# Tuning a nanobody against the crAss001_48 related protein

Target, the crAss001_48 related protein from Acinetobacter (possibly a single domain of it): MEGYRLFAKPQPPKNHIERMQSEKHELDVKLTALKAFLAKLGTDEAPLLTDEQVNSLELQAKAMEDYSDILGYRIEYDSEYLNAIGG

Starting nanobody binder, numbered sequentially along its chain: QVQLVESGGGLVQAGGSLRLSCAASGSVSGINEAGWYRQAPGKQRELVAAIFFLGFTIYADSVKGRFTISRDNAKNTVYLQMNSLKPGDTAVYYCNLRPADQEEPKFYWGQGTQVTVSS

Computed backbone of the complex, before any changes:
């Protein structure tokens, strides 16, 4: 099955591992910014948000973190798999 | 009216552990957000860890993997478990929190507890 993909037209510059790496990087940049925003809640710069708005951002941060962790696992596994089958 | 009392600080050798507690008293029926901050002599206060209403946590890079923030809403208490302590962790540690059931939402601060890590 992997040989079929290898016979197809060369993938665009973004093969599935490269696409996951790019997606994870972009996600992590946004997650870092969201965490910095949330950290302001304990400072003089605390934003004016309702409890519901803060809770929603908290849920968003957790979802982004879980997604980033899953992308990391997939990148590692798929990279090791491709190396194991020699291409 | 809410008051915070920190405890659990002290002197410990490098590699040791301490658990800080921050107990909220007064009309408190839960904790929305809470955090631990530290300030070493001659330095600015820095965030160490924060925990949010649904349990999401944030840690300073310098303490990730060594420190754990947690809470017990039944006791209105926030904890900081500090493992593998280093001399660079020496500071006064402050907690803050925003109670859930307040007419005016604001953060309250504890008085601070000294943590000293000897080499």
């Amino acid at each position: 099955m992997e040989g079929y993909r290898l016979f197809a037209k060369p993938q665009p510059p973004k093969n599935h591992i490269e696409r996951m790496q790019s997606e994870k990087h972009e996600l992590d940049v946004k997650l870092t910014a969201l965490k910095a925003f949330l950290a302001k809640l304990g400072t003089d710069e605390a934003p004016l948000l309702t409890d519901e708005q803060v809770n929603s951002l908290e849920l968003q941060a957790k979802a982004m973190e879980d997604y980033s962790d899953i992308l990391g696992y997939r990148i590692e596994y798929d990279s090791e798999y491709l190396n194991a089958i020699g291409g | 009216q809410v008051q915070l009392v920190e405890s659990g600080g002290g002197l410990v050798q490098a590699g040791g552990s301490l658990r800080l507690s921050c107990a909220a008293s007064g009309s408190v029926s839960g904790i929305n957000e809470a955090g631990w901050y530290r300030q070493a002599p001659g330095k600015q206060r820095e965030l160490v860890a924060a925990i949010f209403f649904l349990g999401f946590t944030i840690y300073a890079d310098s303490v990730k993997g060594r420190f754990t923030i947690s809470r017990d809403n039944a006791k209105n208490t926030v904890y900081l478990q500090m493992n593998s302590l280093k001399p660079g962790d020496t500071a006064v540690y402050y907690c803050n929190l925003r109670p859930a059931d307040q007419e005016e939402p604001k953060f309250y601060w504890g008085q601070g507890t000294q943590v000293t890590v000897s080499s």

All structures and binding outcomes here are computed predictions, with no experimental measurements behind them.

## 1. N32L

Predicted binding to the target under N32L was impaired. N32, in the binder's CDR1, only grazed target D51, and with leucine there the complex could not be placed reliably. So faint a contact did little to explain the loss. The starting sequence remained the working design.

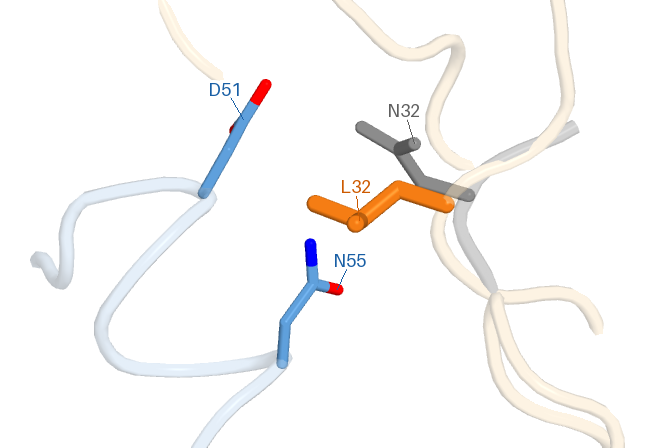
N32L near target D51 and N55, with the old side chain in gray, the new one in orange and target residues in blue. Here and below, any dashes link polar atoms that lie close in one sampled model; the text follows the consensus of the predictions, so the two can differ.

## 2. F56L

The F56L mutation did essentially nothing to predicted binding, relative to the working design. In CDR2, F56 lay across target K35, E58, A61, K62 and E65. Leucine no longer reached K35 or E65, but kept the rest, including a backbone hydrogen bond to E58. A smaller hydrophobic side chain apparently sufficed, though the mutation was not adopted.

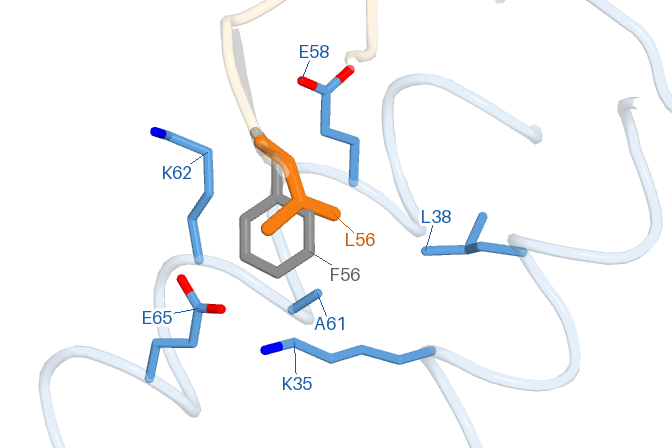
F56L with target K35, L38, E58, A61, K62 and E65.

## 3. L54F

The L54F variant probably bound the target better, according to the prediction. Binder L54, in CDR2, rested against target E58 and L59 and hydrogen-bonded to E58 through its backbone. Phenylalanine kept all of this and also reached target N55, so its broad ring may have covered more of the helix surface. This became the working design.

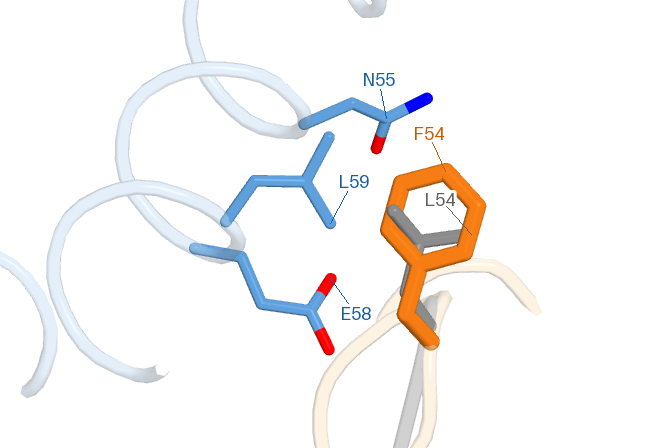
L54F with target N55, E58 and L59.

## 4. F52N + F56E

Relative to the working design, F52N + F56E seemed to strongly disfavor modelled complex formation. Binder F52 had nestled against target L38 and E58, while F56 covered the stretch from E58 to E65. With both CDR2 rings replaced by polar groups, no dependable pose emerged. Lost hydrophobic cover and a new negative charge near target glutamates were plausible causes, but could not be separated. The pair was dropped.

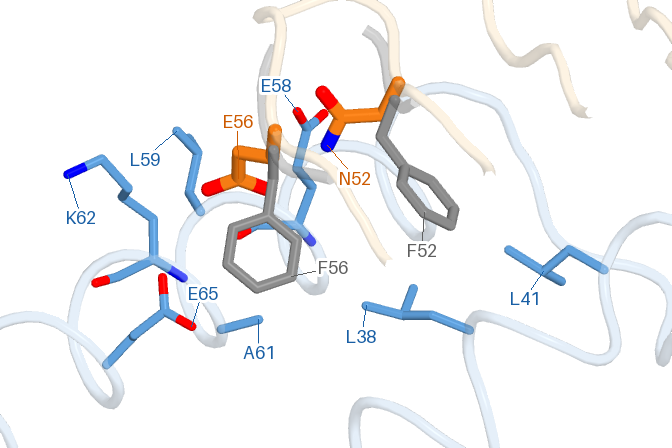
F52N + F56E laid onto the earlier pose, with target residues including L38, E58, K62 and E65.

## 5. I58Q + F107V

Under I58Q + F107V, predicted binding was severely impaired. I58 in CDR2 had leaned on target K35, and F107 in CDR3 on target L41 and G42. The variant had no convincing placement. Glutamine is more polar than isoleucine and valine much shorter than phenylalanine, so either could have weakened a nonpolar contact. Neither was kept.

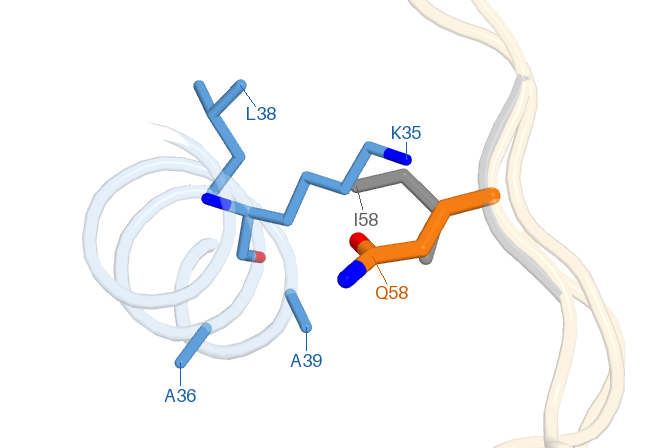
I58Q laid onto the earlier pose, with target K35, A36, L38 and A39.

## 6. F54I

What F54I did to predicted binding was reduce it sharply. The CDR2 ring had covered target N55, E58 and L59, whereas isoleucine left the pose uncertain. Leucine, which is the same size, had supported a complex, so shape was the likelier problem. Isoleucine branches right beside the backbone and may have hindered the loop's hydrogen bonding to target E58. F54 stayed.

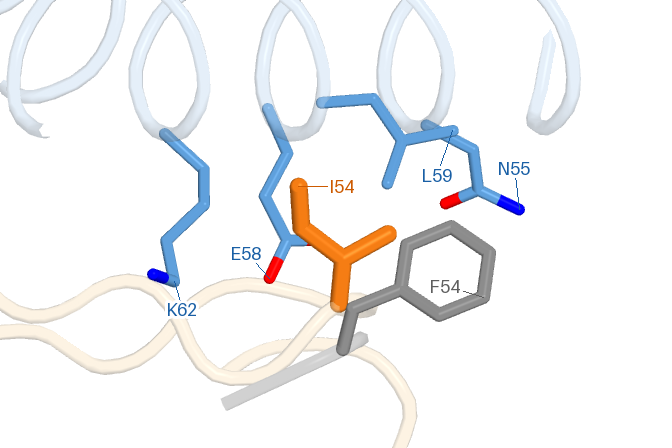
F54I laid onto the earlier pose, with target N55, E58, L59 and K62.

## 7. F107W

The F107W variant probably bound about as well as the working design in the model. Tryptophan kept this CDR3 position against target L41 and G42 and added a hydrogen bond to the L41 backbone, while binder I58 gained contact with target L38. The site evidently had room for a larger ring, but extra contacts brought no clear benefit. F107 was retained.

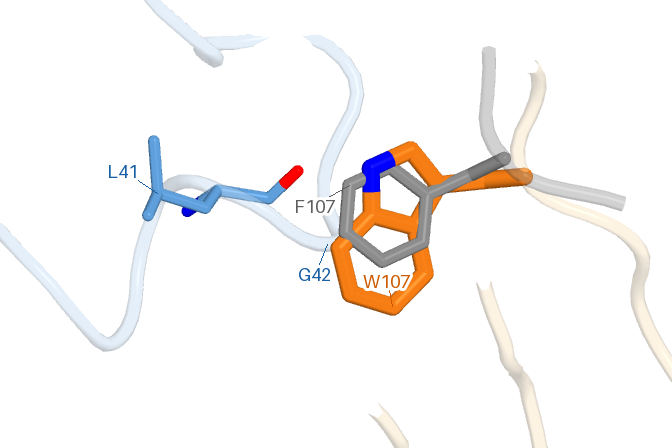
F107W with target L41 and G42.

## 8. G55Y + F107K

Compared with the working design, G55Y + F107K seemed to weigh heavily against complex formation in the prediction. The backbone of G55 in CDR2 had hydrogen-bonded to target E58, and F107 had rested on target L41 and G42. No trustworthy pose remained. Glycine permits turns that other residues resist, and lysine brought charge to a nonpolar contact, so either mutation could have been responsible. Both were discarded.

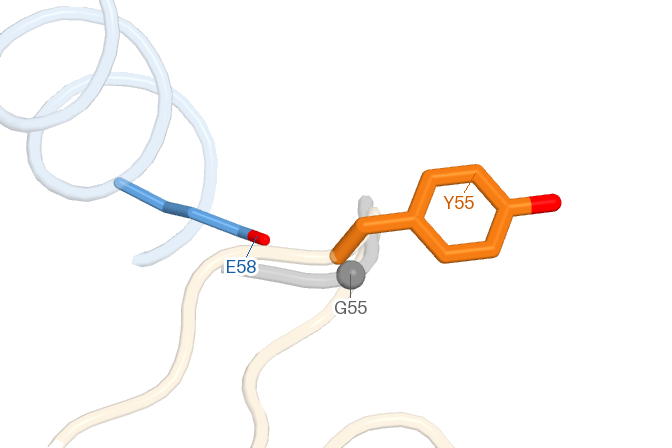
G55Y laid onto the earlier pose, with target E58.

## 9. F52H + F54Y

Computed binding under F52H + F54Y was greatly impaired. These CDR2 phenylalanines had covered target L38, N55, E58 and L59 between them. Both replacements were still aromatic but more polar, and the complex could not be modelled with confidence. Burying polar atoms without partners may have been costly, though the pair did not show which site mattered more. The working design was unchanged.

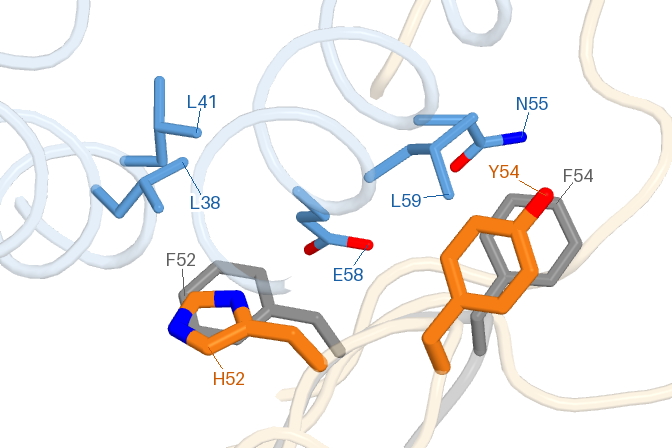
F52H + F54Y with target L38, L41, N55, E58 and L59.

## 10. F56N

The predicted effect of F56N was to reduce binding greatly. Asparagine gave no reliable pose in place of the ring that had lain across target E58, A61 and K62. Since the similarly sized leucine had been tolerated, polarity was the likelier cause. Glutamate and lysine have nonpolar stems, so even this charged stretch of the target could favor a hydrophobic partner. F56N was dropped.

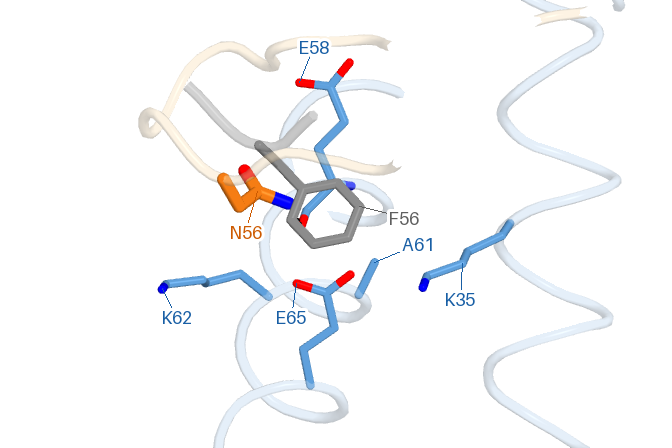
F56N with target K35, E58, A61, K62 and E65.

## 11. F54Y + F107R

The F54Y + F107R variant probably bound worse, by the prediction. Binder Y54 reproduced phenylalanine's contacts with target N55, E58 and L59, hinting that F52H had been the larger problem in design 9. R107 stayed against target G42 and hydrogen-bonded to the L41 backbone, but lost the nonpolar contact with L41.

Binder Y37 and I58 newly touched target G42 and L38, respectively. The lost L41 contact may have outweighed these gains, although a cost from tyrosine could not be excluded. The pair was not adopted.

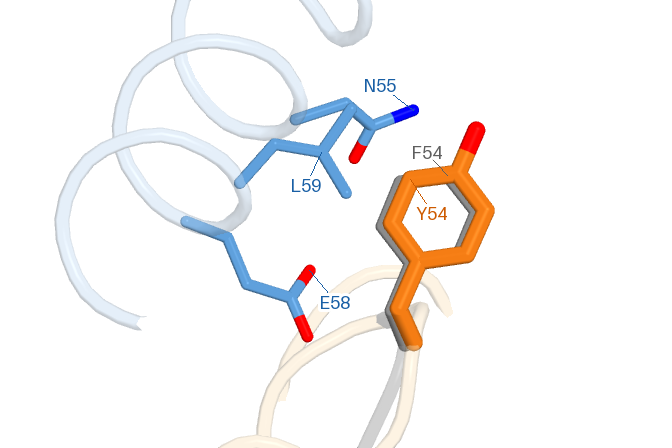
F54Y with target N55, E58 and L59.

## 12. F54L + F107P

Relative to the working design, F54L + F107P seemed to disfavor the predicted complex. Binder L54 fell short of target N55, and P107 touched target G42 but not L41. Elsewhere, binder Y37 hydrogen-bonded to the backbone of target A39, and binder D101 approached the like-charged target D51. Leucine at 54 had already fared worse than phenylalanine, so proline's share of the loss was unclear. Neither was carried forward.

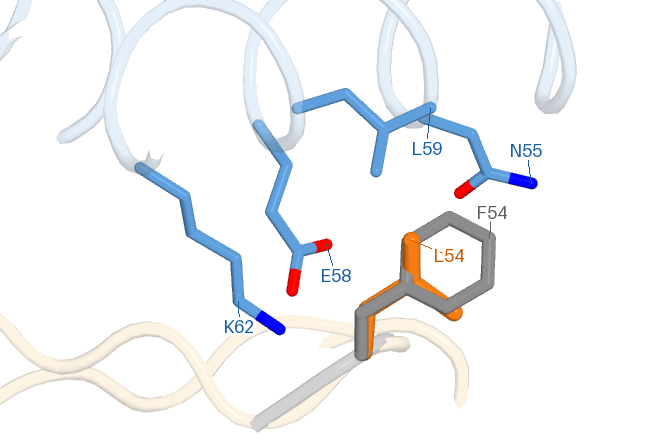
F54L with target N55, E58, L59 and K62.

## 13. F53R

Under F53R, predicted binding was improved. This CDR2 position kept its backbone hydrogen bond to target E58 but lost contact with target N55, and binder D101 moved close to the like-charged target D51. These contacts did not explain the gain. A positive charge may have suited the acidic surroundings, although R53 formed no salt bridge. F53R joined L54F in the working design.

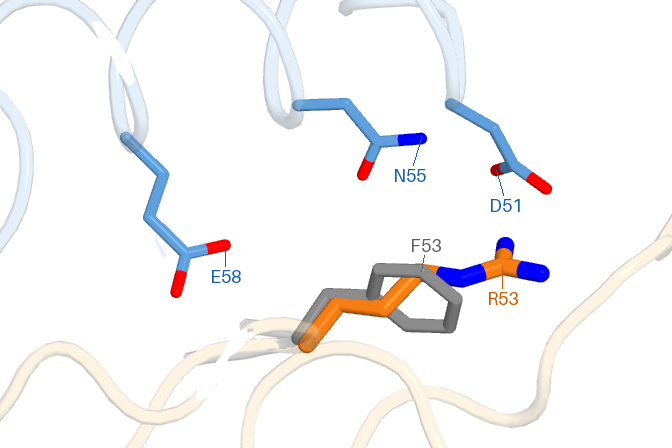
F53R with target D51, N55 and E58.

## 14. N32L + F56L

What N32L + F56L did to computed binding was improve it. Binder N32 had by now formed a hydrogen bond to target D51, which leucine traded for close contact with D51 and V54. L56 again held target E58, A61 and K62 while releasing K35 and E65. Binder F54 gained side-chain contact and a backbone hydrogen bond with target K62, and binder I58 reached target A39.

Singly, on the starting sequence, these mutations had been predicted to be harmful and neutral, respectively. Their pairing, or the intervening changes at binder positions 53 and 54, may have let the loops settle differently. Both entered the working design.

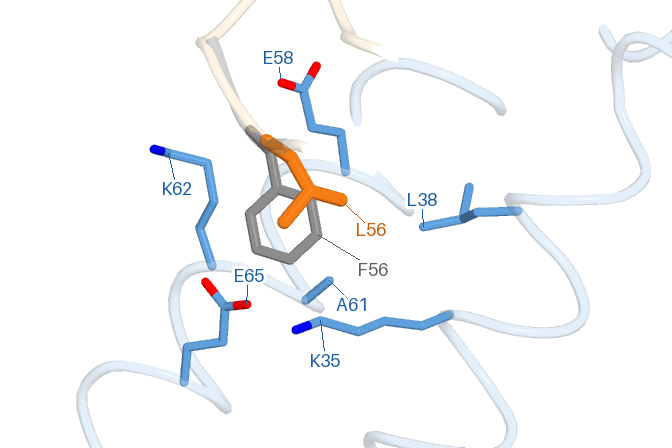
F56L with target K35, L38, E58, A61, K62 and E65.

## 15. L32K + R98I

The L32K + R98I variant probably bound far worse, in the model. Binder L32 had rested on target D51 and V54, while R98 in CDR3 made a salt bridge with D51 and a hydrogen bond to the backbone of target L49. Neither replacement held a steady contact, so lysine did not take over the salt bridge.

The pose shifted, and binder F52, N96 and D101 lost contacts with target V54, G42 and D51, respectively. R98 may have been an anchor, but its role was not isolated. The pair was rejected.

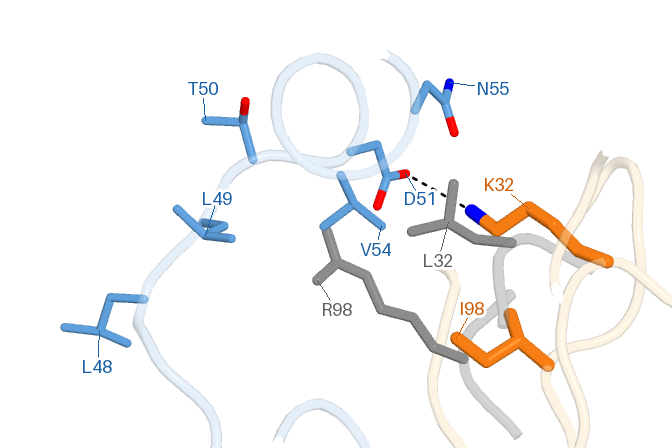
L32K + R98I with target L48, L49, T50, D51, V54 and N55.

## 16. L32F + R53W

Against the working design, L32F + R53W seemed to strongly disfavor the computed complex. Binder L32 had fitted against target D51 and V54, and the R53 backbone had bonded to target E58. With large rings at both positions, no credible pose was found. Crowding or the loss of positive charge might have been to blame, and neither mutation was kept.

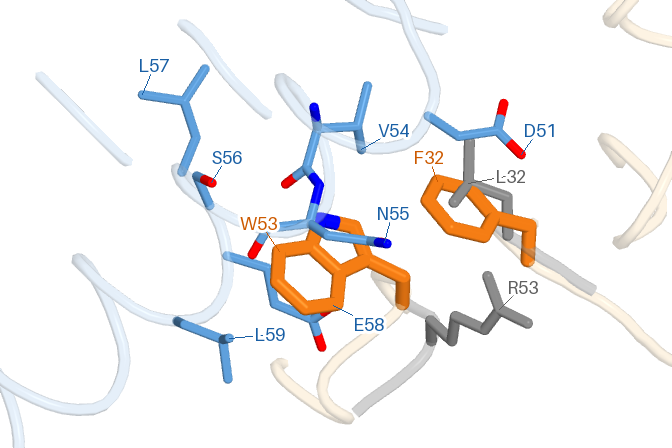
L32F + R53W laid onto the earlier pose, with target residues including D51, V54, N55 and E58.

## 17. E33I + I58L

Predicted binding under E33I + I58L was improved. E33 in CDR1 had only brushed target L38, L41 and G42, whereas isoleucine sat firmly against target L41 and V54. Binder L58 kept isoleucine's contacts with target K35, L38 and A39, and binder N96 lost its hydrogen bond to the target G42 backbone.

Replacing a charge beside hydrophobic residues was the more visible chemical gain, but neither mutation was tested alone. Both joined the working design.

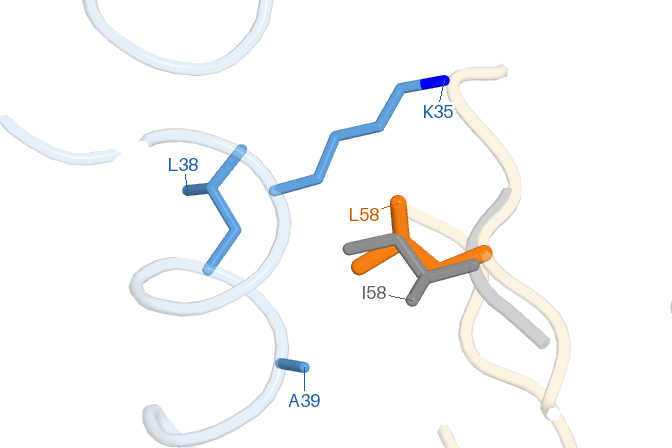
I58L with target K35, L38 and A39.

## 18. L58T

The L58T mutation reduced predicted binding relative to the working design. The shorter, more polar threonine kept this CDR2 position against target K35 but lost L38 and A39. New hydrogen bonds, from binder Y37 to the target G42 backbone and from the binder T57 backbone to target K35, apparently did not make up for the lost hydrophobic cover. L58 stayed.

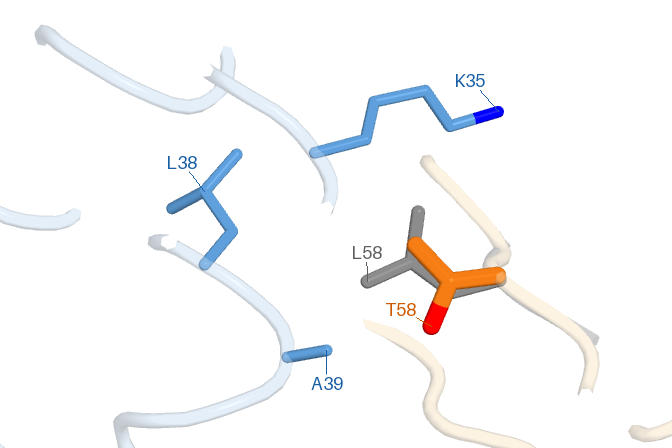
L58T with target K35, L38 and A39.

## 19. F54L

The F54L variant probably bound worse, according to the prediction. Leucine retained target E58 and L59 but gave up N55 and K62, including the backbone hydrogen bond to K62. As in design 3, the ring's broader reach appeared to matter, and F54 was kept.

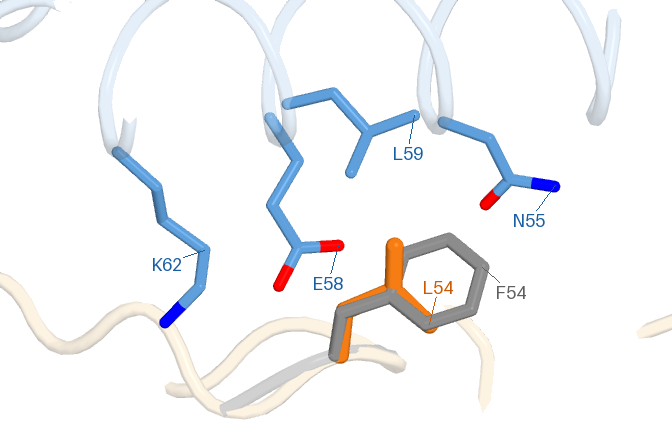
F54L with target N55, E58, L59 and K62.

## The resulting design and what the target favors

The best design overall was design 17: QVQLVESGGGLVQAGGSLRLSCAASGSVSGILIAGWYRQAPGKQRELVAAIFRFGLTLYADSVKGRFTISRDNAKNTVYLQMNSLKPGDTAVYYCNLRPADQEEPKFYWGQGTQVTVSS

It carried N32L + E33I + F53R + L54F + F56L + I58L and was predicted to bind far better than the starting nanobody, with a confidently modelled interface.

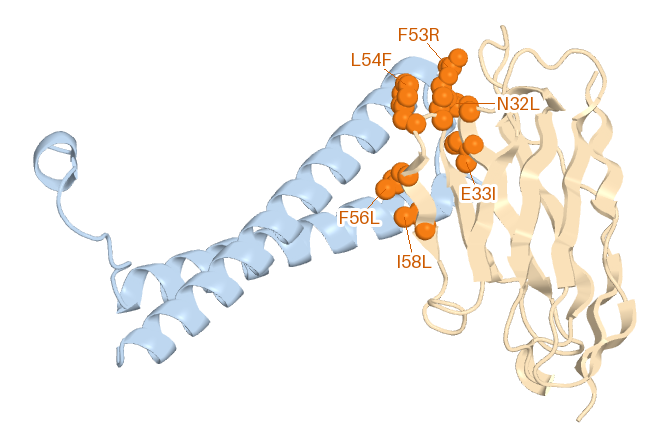
The final complex, with the target in pale blue, the binder in pale orange and side chains that differ from the start as orange spheres.

The predictions favored a CDR2 loop that hydrogen-bonded to target E58 through the backbone of binder residues 53 to 56, flanked by hydrophobic side chains. On the binder, that meant phenylalanine at 54, leucine or phenylalanine at 56, and leucine at 58 to cover target K35, L38 and A39. Arginine was preferred to phenylalanine at 53. F52 and G55 were best left in place, though both were changed only in pairs.

Outside CDR2, the favored design set aliphatic L32 and I33 against target V54, with I33 also reaching target L41. The value of L32 depended on the surrounding sequence. Binder R98 paired with target D51, and either phenylalanine or tryptophan at 107 covered target L41 and G42.

The predictions argued against isoleucine at binder position 54 and small polar side chains at 56 or 58. Paired mutations also cautioned, less directly, against polar residues at 52, nonaromatic residues at 107, lysine or phenylalanine at 32, and removing R98. Added hydrogen bonds did not reliably help, and the predictions generally favored keeping a close hydrophobic fit.